Target, the sulfurtransferase TusA: MTTTKLDLTGLKCPLPALKTRKALKSVTPGDFLEVHCTDPLSVIDIPNLIRETGDKVEITERSDARIVFLIEKTNGTIDKSNNASPRT

Starting antibody Fv: VH: QVQLVQSGAEVKKPGASVKVSCKGSGYILTDYSLHWVRQAPGQRLEWIGEIYTRTGKAKYNQKFKGRVTLTVDISASTAYMELSSLRSEDTAVYYCARSQSSPPGGSGEDIWGQGTLVTVSS VL: DVVMTQSPLSLPVTPGEPASISCRSSQSLVFLNGTIYLNWYLQKPGQSPQLLIYGVSNRASGVPDRFSGSGSGTDFTLKISRVEAEDVGVYYCMQDGHDPETFGQGTKVEIK

The two are predicted to dock like this:
Amino acid sequence: MTTTKLDLTGLKCPLPALKTRKALKSVTPGDFLEVHCTDPLSVIDIPNLIRETGDKVEITERSDARIVFLIEKTNGTIDKSNNASPRT
Amino acid sequence: QVQLVQSGAEVKKPGASVKVSCKGSGYILTDYSLHWVRQAPGQRLEWIGEIYTRTGKAKYNQKFKGRVTLTVDISASTAYMELSSLRSEDTAVYYCARSQSSPPGGSGEDIWGQGTLVTVSS
Amino acid sequence: DVVMTQSPLSLPVTPGEPASISCRSSQSLVFLNGTIYLNWYLQKPGQSPQLLIYGVSNRASGVPDRFSGSGSGTDFTLKISRVEAEDVGVYYCMQDGHDPETFGQGTKVEIK
Repeated sequence: MTTTKLDLTGLKCPLPALKTRKALKSVTPGDFLEVHCTDPLSVIDIPNLIRETGDKVEITERSDARIVFLIEKTNGTIDKSNNASPRT
Repeated sequence: QVQLVQSGAEVKKPGASVKVSCKGSGYILTDYSLHWVRQAPGQRLEWIGEIYTRTGKAKYNQKFKGRVTLTVDISASTAYMELSSLRSEDTAVYYCARSQSSPPGGSGEDIWGQGTLVTVSS
Repeated sequence: DVVMTQSPLSLPVTPGEPASISCRSSQSLVFLNGTIYLNWYLQKPGQSPQLLIYGVSNRASGVPDRFSGSGSGTDFTLKISRVEAEDVGVYYCMQDGHDPETFGQGTKVEIK
């Protein structure tokens, strides 16, 4: 399990979401992308992006200086295709 | 003022466990992650892990995975590091440190606890 | 693990003179979006480490401007333009881009 850092501080909408989407393409399922932002709109844009990609996202830091998102690249399609149980 | 205050020195026997506390004051604990770092006598600093205090999730240096547990009690504004199966090589000063808040990206820890000496001897 | 190698390991200095410390990493510290995850710490005798420089060249709050950092890729330098008696201690470079985060061996700066 690996965490990749992506520094998007100083960038404003729509750049944080665009760069996060690009970075997620190279993240292996089961690994994490840690995204650092300063644009307050990122608390809307990043979660909306991740809802669309089917990955998981949390805010791990939110201070006056920055907002940090931890994104888990998932096997969301595997969970949907899991033969063990449809609800799991 | 922002500070991290750690629990006092401990003397342990090999095979025991130790739990070091780190109480934050002057800031909101859940706004910043906390790191744990140790320094054996005469040795370089060694990163143990990081806890995301907002979520309770932690990541560990694989060297310590299986022996170290990082936790946080948000209501007490206190983080904990527990190290099990102690060996003499675990004798060190253990530090907690807060992630910095500088707006230009990057990281590093700008607020450090005073350190906790853990001595492991038979 | 990324190995951080400092040079020199011992640096006796005369107050008022410049000092320079080298740090090399075994892997590039340049990450996504061009950010470089290289920091410098000072541990004064009997004290906790204190952050001096982050992101190669940014001085932490309260750090005098006689401290400066430079470098890129795998080669980095901390400079003290005019050493003062209060600058004695052990200086560490540290990378926090790769897991696990790792420190250099330290450079002990002392008055000769």

The site lies mostly on TusA's strands. The heavy chain meets acidic target residues Glu34, Glu58 and Glu61, along with Arg62 and Arg66, while the light chain meets the target's N-terminal strand around Lys5. Numbering is sequential along each chain shown. All structures and binding outcomes here are predicted, not measured.

## Candidate 1

Q: Would dropping heavy-chain Thr30→Glu/Tyr52→Phe from the panel mean missing a better binder?

A: No, predicted binding declines. Heavy-chain Tyr52 originally hydrogen-bonds to target Glu34 and rests against Thr60 and Leu70, while heavy-chain Thr30 only grazes target Thr60. Losing the hydroxyl may matter, but the candidate cannot be placed reliably and neither replacement is isolated. The start remains the incumbent.

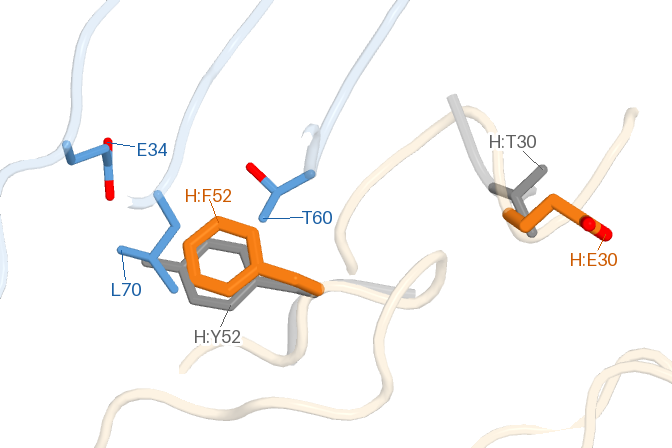
Heavy-chain Thr30→Glu/Tyr52→Phe, with old side chains gray, new ones orange, and target Glu34, Thr60 and Leu70 blue. Only one of the repeated predictions is pictured each time, with dashes for its possible hydrogen bonds; the text follows the consensus of the predictions, so the two can differ.

## Candidate 2

Q: Does heavy-chain Asp31→His/light-chain Thr35→Pro improve binding?

A: No, predicted binding worsens. In the incumbent, heavy-chain Asp31 touches target Arg62, and light-chain Thr35 hydrogen-bonds to target Asp7. Histidine removes a complementary charge and proline a hydroxyl, but without a dependable pose the cause is uncertain.

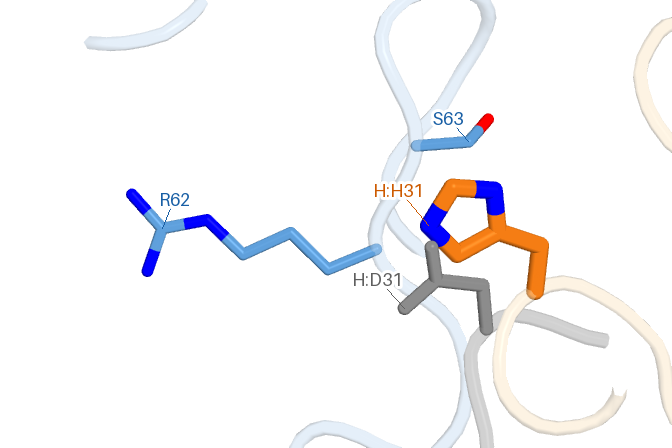
Heavy-chain Asp31→His with target Arg62 and Ser63.

## Candidate 3

Q: Would heavy-chain Thr55→Val/Ser101→Thr count as affinity-maturing?

A: Yes, predicted affinity rises greatly, making this the incumbent. Heavy-chain Val55 lies against target Glu58, as threonine did. Heavy-chain Thr101 meets target Arg66, where serine only brushed Ala65, and the heavy-chain Gly105 backbone gains a hydrogen bond to target Asp7. More nonpolar surface may suit the carbon stems of these charged target residues, though neither replacement earns sole credit.

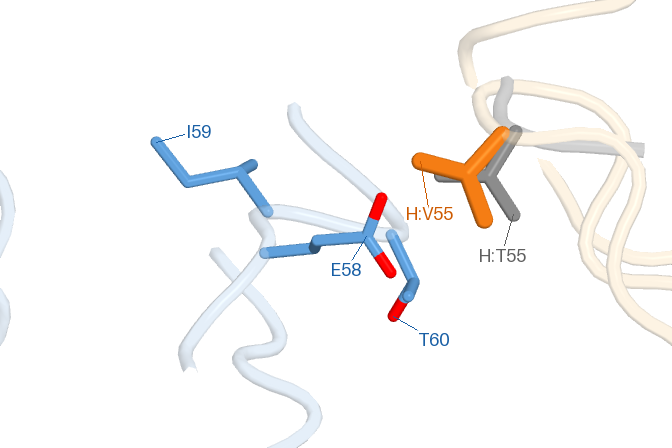
Heavy-chain Thr55→Val with target Glu58, Ile59 and Thr60.

## Candidate 4

Q: Briefly: light-chain Gly97→Leu and binding?

A: It severely impairs predicted binding. The glycine has no steady target contact, yet leucine leaves the complex without a reliable pose. Contacts don't explain this; the loop may need glycine's small size or flexibility.

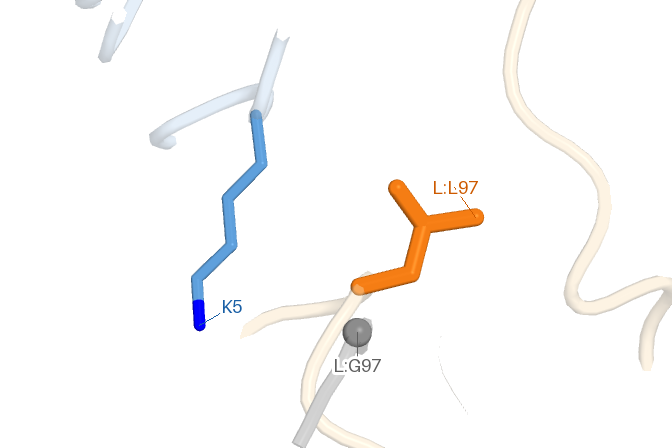
Light-chain Gly97→Leu with target Lys5.

## Candidate 5

Q: What does heavy-chain Thr101→Asp/light-chain Tyr37→Asp do to the strength of the complex?

A: It greatly weakens the modelled complex, and no trustworthy pose emerges. The threonine lay against target Arg66 and the tyrosine against target Lys5. Aspartate looks complementary to both, but charge may be a poor substitute for that packing.

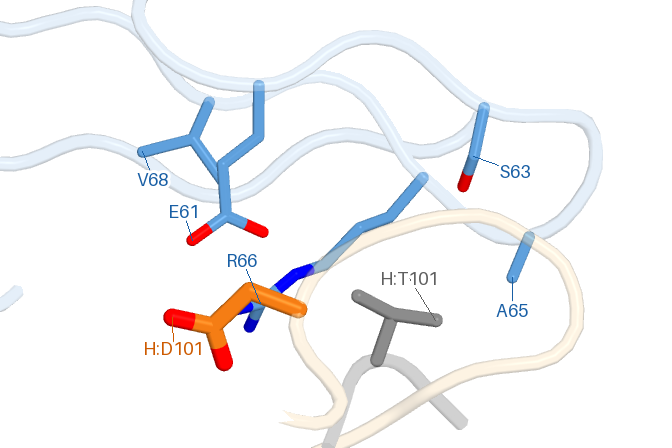
Heavy-chain Thr101→Asp, laid onto the earlier pose, with target Glu61, Ser63, Ala65, Arg66 and Val68.

## Candidate 6

Q: What's the likely effect of heavy-chain Asp31→Tyr?

A: A predicted loss in binding. Tyrosine keeps the contact with target Arg62 and adds Ser63, and new hydrogen bonds appear elsewhere, so contacts alone don't explain the loss. A negative charge near that arginine may be worth more than extra surface.

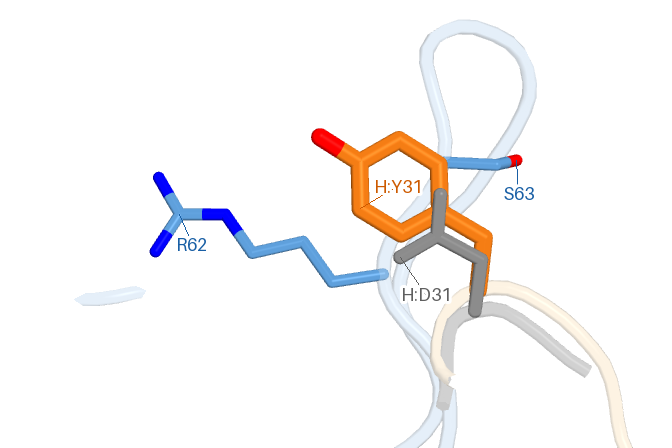
Heavy-chain Asp31→Tyr with target Arg62 and Ser63.

## Candidate 7

Q: Would dropping light-chain His98→Gln/Asp99→Thr mean missing a better binder?

A: Yes, it is predicted to bind better and becomes the incumbent. The old pair hardly engaged TusA. Light-chain Gln98 now touches target Thr2 and hydrogen-bonds to Thr4. Light-chain Thr99 nestles against target Thr3 and bonds to its backbone through both main chain and side chain. Neutral polar residues seem well suited to this threonine-rich strand.

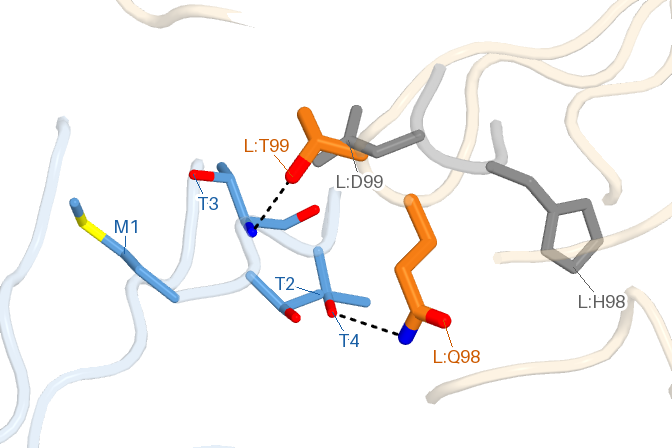
Light-chain His98→Gln/Asp99→Thr with target Met1, Thr2, Thr3 and Thr4.

## Candidate 8

Q: Does heavy-chain Tyr52→Asn improve binding?

A: No, predicted binding is far worse. Tyrosine hydrogen-bonds to target Glu34 and covers Glu34, Thr60 and Leu70, whereas asparagine merely skims Thr60 and Glu61. The pose shifts, and heavy-chain Arg54 and Val55 lose some packing, suggesting that the ring anchors this loop.

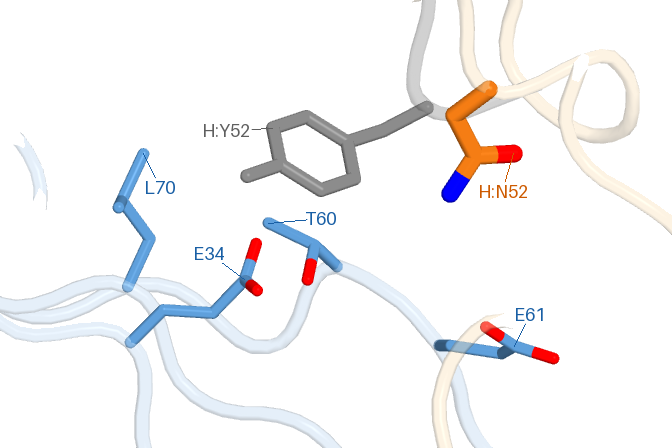
Heavy-chain Tyr52→Asn with target Glu34, Thr60, Glu61 and Leu70.

## Candidate 9

Q: Would heavy-chain Ser33→Ala/Pro103→Phe mature affinity?

A: No, it erodes predicted affinity. Alanine keeps serine's backbone hydrogen bond to target Glu61, and neither proline nor phenylalanine holds a steady target contact. Light-chain Asn33 loses touch with target Leu6, but the contacts offer little further explanation. Removing proline might loosen its loop.

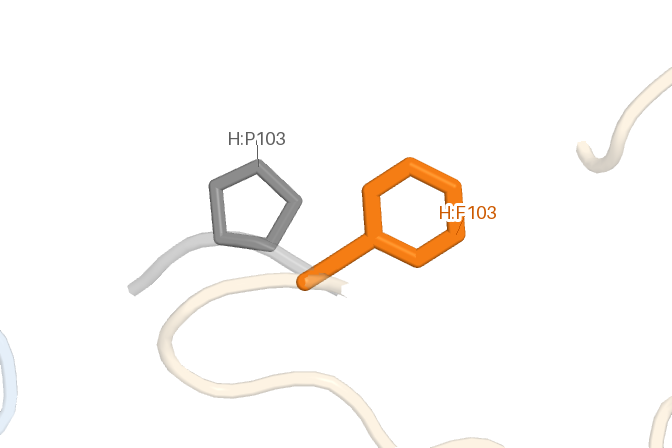
Heavy-chain Pro103→Phe, with no target residue close enough to draw.

## Candidate 10

Q: Briefly: light-chain Thr99→Ser and binding?

A: It impairs predicted binding. Serine preserves the hydrogen bonds to the target Thr3 backbone but gives up packing there. Nearby, light-chain Asn33 leaves target Leu6 and light-chain Leu32 reaches target Ala23. Threonine's methyl group may help through packing or by steadying the loop.

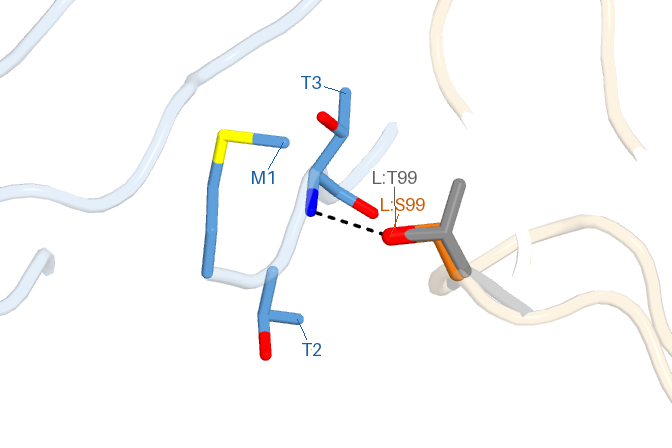
Light-chain Thr99→Ser with target Met1, Thr2 and Thr3.

## Candidate 11

Q: What does heavy-chain Ser33→Asp/Ser99→His do to the strength of the complex?

A: It weakens the predicted complex. Histidine gains a hydrogen bond to target Lys5, where serine only grazed Glu61 and Arg66. However, heavy-chain Asp33 loses the backbone bond to target Glu61 and brings negative charge near target Glu34, whose salt bridge to heavy-chain Lys59 disappears. Repulsion plausibly outweighs the gain.

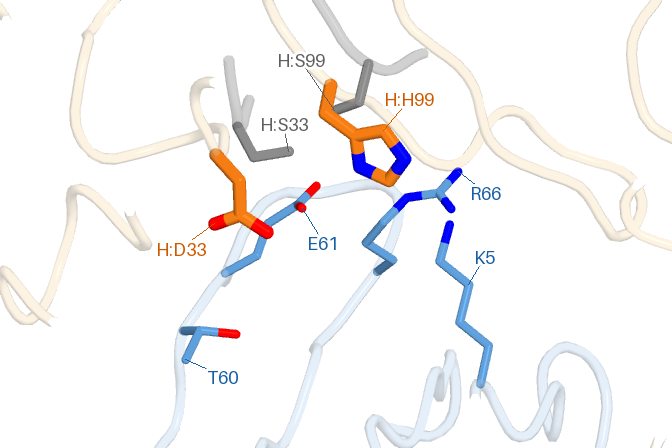
Heavy-chain Ser33→Asp/Ser99→His with target Lys5, Thr60, Glu61 and Arg66.

## Candidate 12

Q: What's the likely effect of heavy-chain Asp31→Arg/Gln100→Asp?

A: A large predicted loss. The original aspartate touched target Ser63 and the glutamine brushed Arg66; neither replacement holds a steady contact. The pose shifts, rearranging the packing of heavy-chain Arg54 and Val55. Positive charge near target Arg62 may contribute, though the replacements cannot be separated.

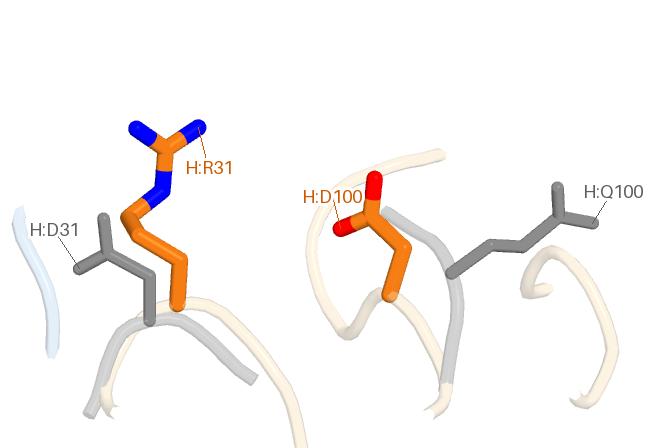
Heavy-chain Asp31→Arg/Gln100→Asp, with the old binder laid onto the new pose and no target residue close enough to draw.

## Candidate 13

Q: Would dropping light-chain Glu101→Tyr mean missing a better binder?

A: Yes, predicted binding improves, and this becomes the incumbent. Glutamate only grazed target Lys5, and tyrosine only grazes Lys5 and Glu34, while light-chain Thr99 loses its packing against target Thr3. Contacts don't account for the gain; removing negative charge near the target's acidic patch might.

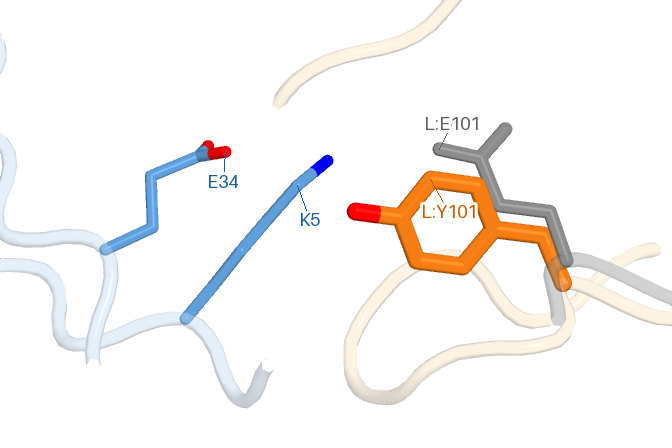
Light-chain Glu101→Tyr with target Lys5 and Glu34.

## Candidate 14

Q: Does heavy-chain Ser33→Arg/Val55→Leu improve binding?

A: No, predicted binding worsens. Arginine trades the backbone bond to target Glu61 for salt bridges with Glu34 and Glu61, and leucine retains valine's contacts with target Glu58 and Thr60. Yet heavy-chain Asp31, Tyr52 and Arg54 all lose some packing, so the added bulk may displace its neighbours.

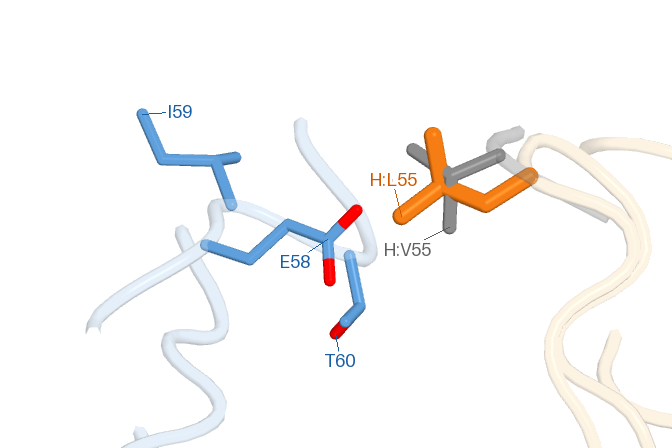
Heavy-chain Val55→Leu with target Glu58, Ile59 and Thr60.

## Candidate 15

Q: Would light-chain Gln98→Leu be an affinity-maturing change?

A: No, computed affinity falls. Leucine still touches target Thr2 but cannot make glutamine's hydrogen bond to target Thr4, which suggests the amide matters here.

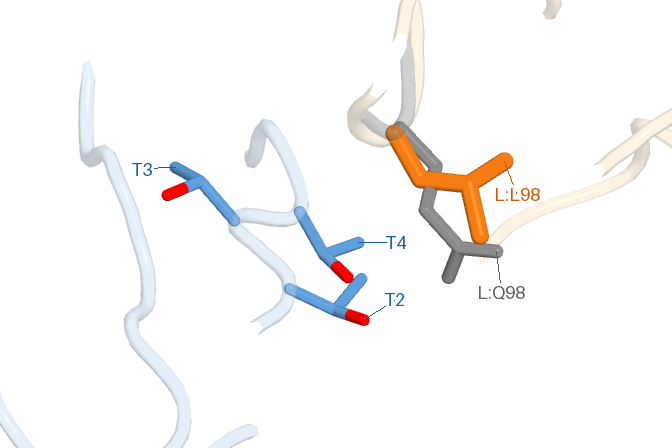
Light-chain Gln98→Leu with target Thr2, Thr3 and Thr4.

## Candidate 16

Q: Briefly: heavy-chain Tyr52→Phe/light-chain Thr99→Ser and binding?

A: The pair impairs predicted binding. Phenylalanine stays against target Glu34 and Thr60 but forfeits the hydrogen bond to Glu34. Serine keeps the bonds to the target Thr3 backbone. Because that serine was unfavorable alone, the missing tyrosine hydroxyl cannot be singled out.

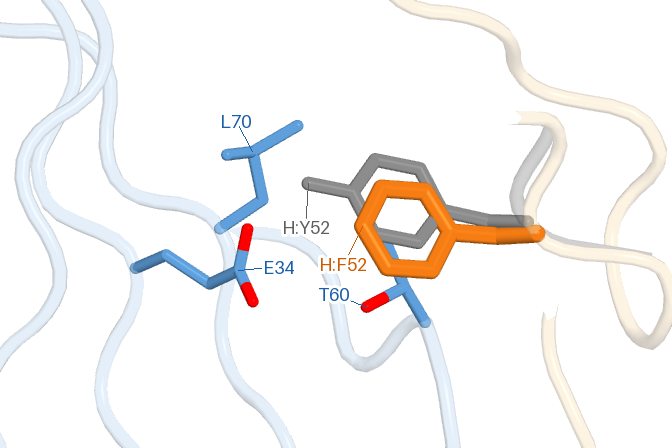
Heavy-chain Tyr52→Phe with target Glu34, Thr60 and Leu70.

## The resulting design

Candidate 13 is the overall best, with far better predicted binding than the start. It carries heavy-chain Thr55→Val/Ser101→Thr and light-chain His98→Gln/Asp99→Thr/Glu101→Tyr, and its interface is confidently modelled.

Final sequence: VH: QVQLVQSGAEVKKPGASVKVSCKGSGYILTDYSLHWVRQAPGQRLEWIGEIYTRVGKAKYNQKFKGRVTLTVDISASTAYMELSSLRSEDTAVYYCARSQTSPPGGSGEDIWGQGTLVTVSS VL: DVVMTQSPLSLPVTPGEPASISCRSSQSLVFLNGTIYLNWYLQKPGQSPQLLIYGVSNRASGVPDRFSGSGSGTDFTLKISRVEAEDVGVYYCMQDGQTPYTFGQGTKVEIK

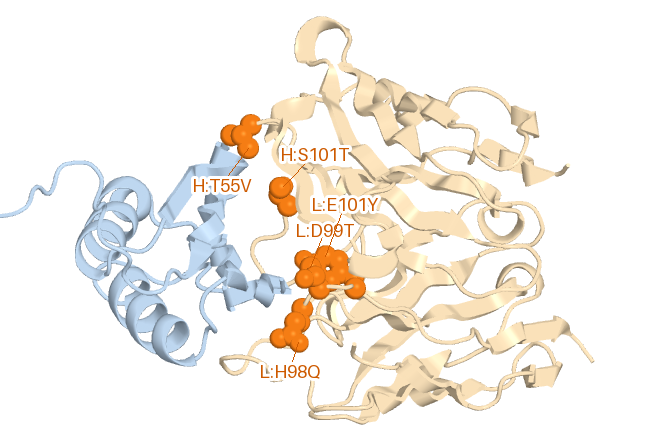
The final complex, with TusA pale blue, the antibody pale orange and side chains that differ from the start as orange spheres.

## What TusA wants from a binder

Along the target's N-terminal strand, the predictions favor hydrogen bonding: light-chain Gln98 to target Thr4, light-chain Thr99 to target Thr3, and light-chain Asp96 and a compact Gly97 to target Lys5. Light-chain Thr35 and Tyr37 extend this network to target Asp7. At light-chain position 101, tyrosine is preferred to glutamate.

Across the acidic patch, they favor an aromatic anchor at heavy-chain Tyr52 and a small heavy-chain Ser33, with heavy-chain Lys57 and Lys59 bridging to target Glu58 and Glu34. Heavy-chain Val55 and Thr101 together provide modest, branched packing surfaces, and heavy-chain position 31 fares best as aspartate.

The predictions argue against bulk at light-chain position 97, losing the amide at light-chain 98 or the methyl at light-chain 99, and removing the ring at heavy-chain 52. Charge at heavy-chain 33 also looks unfavorable, although it appears only in paired replacements.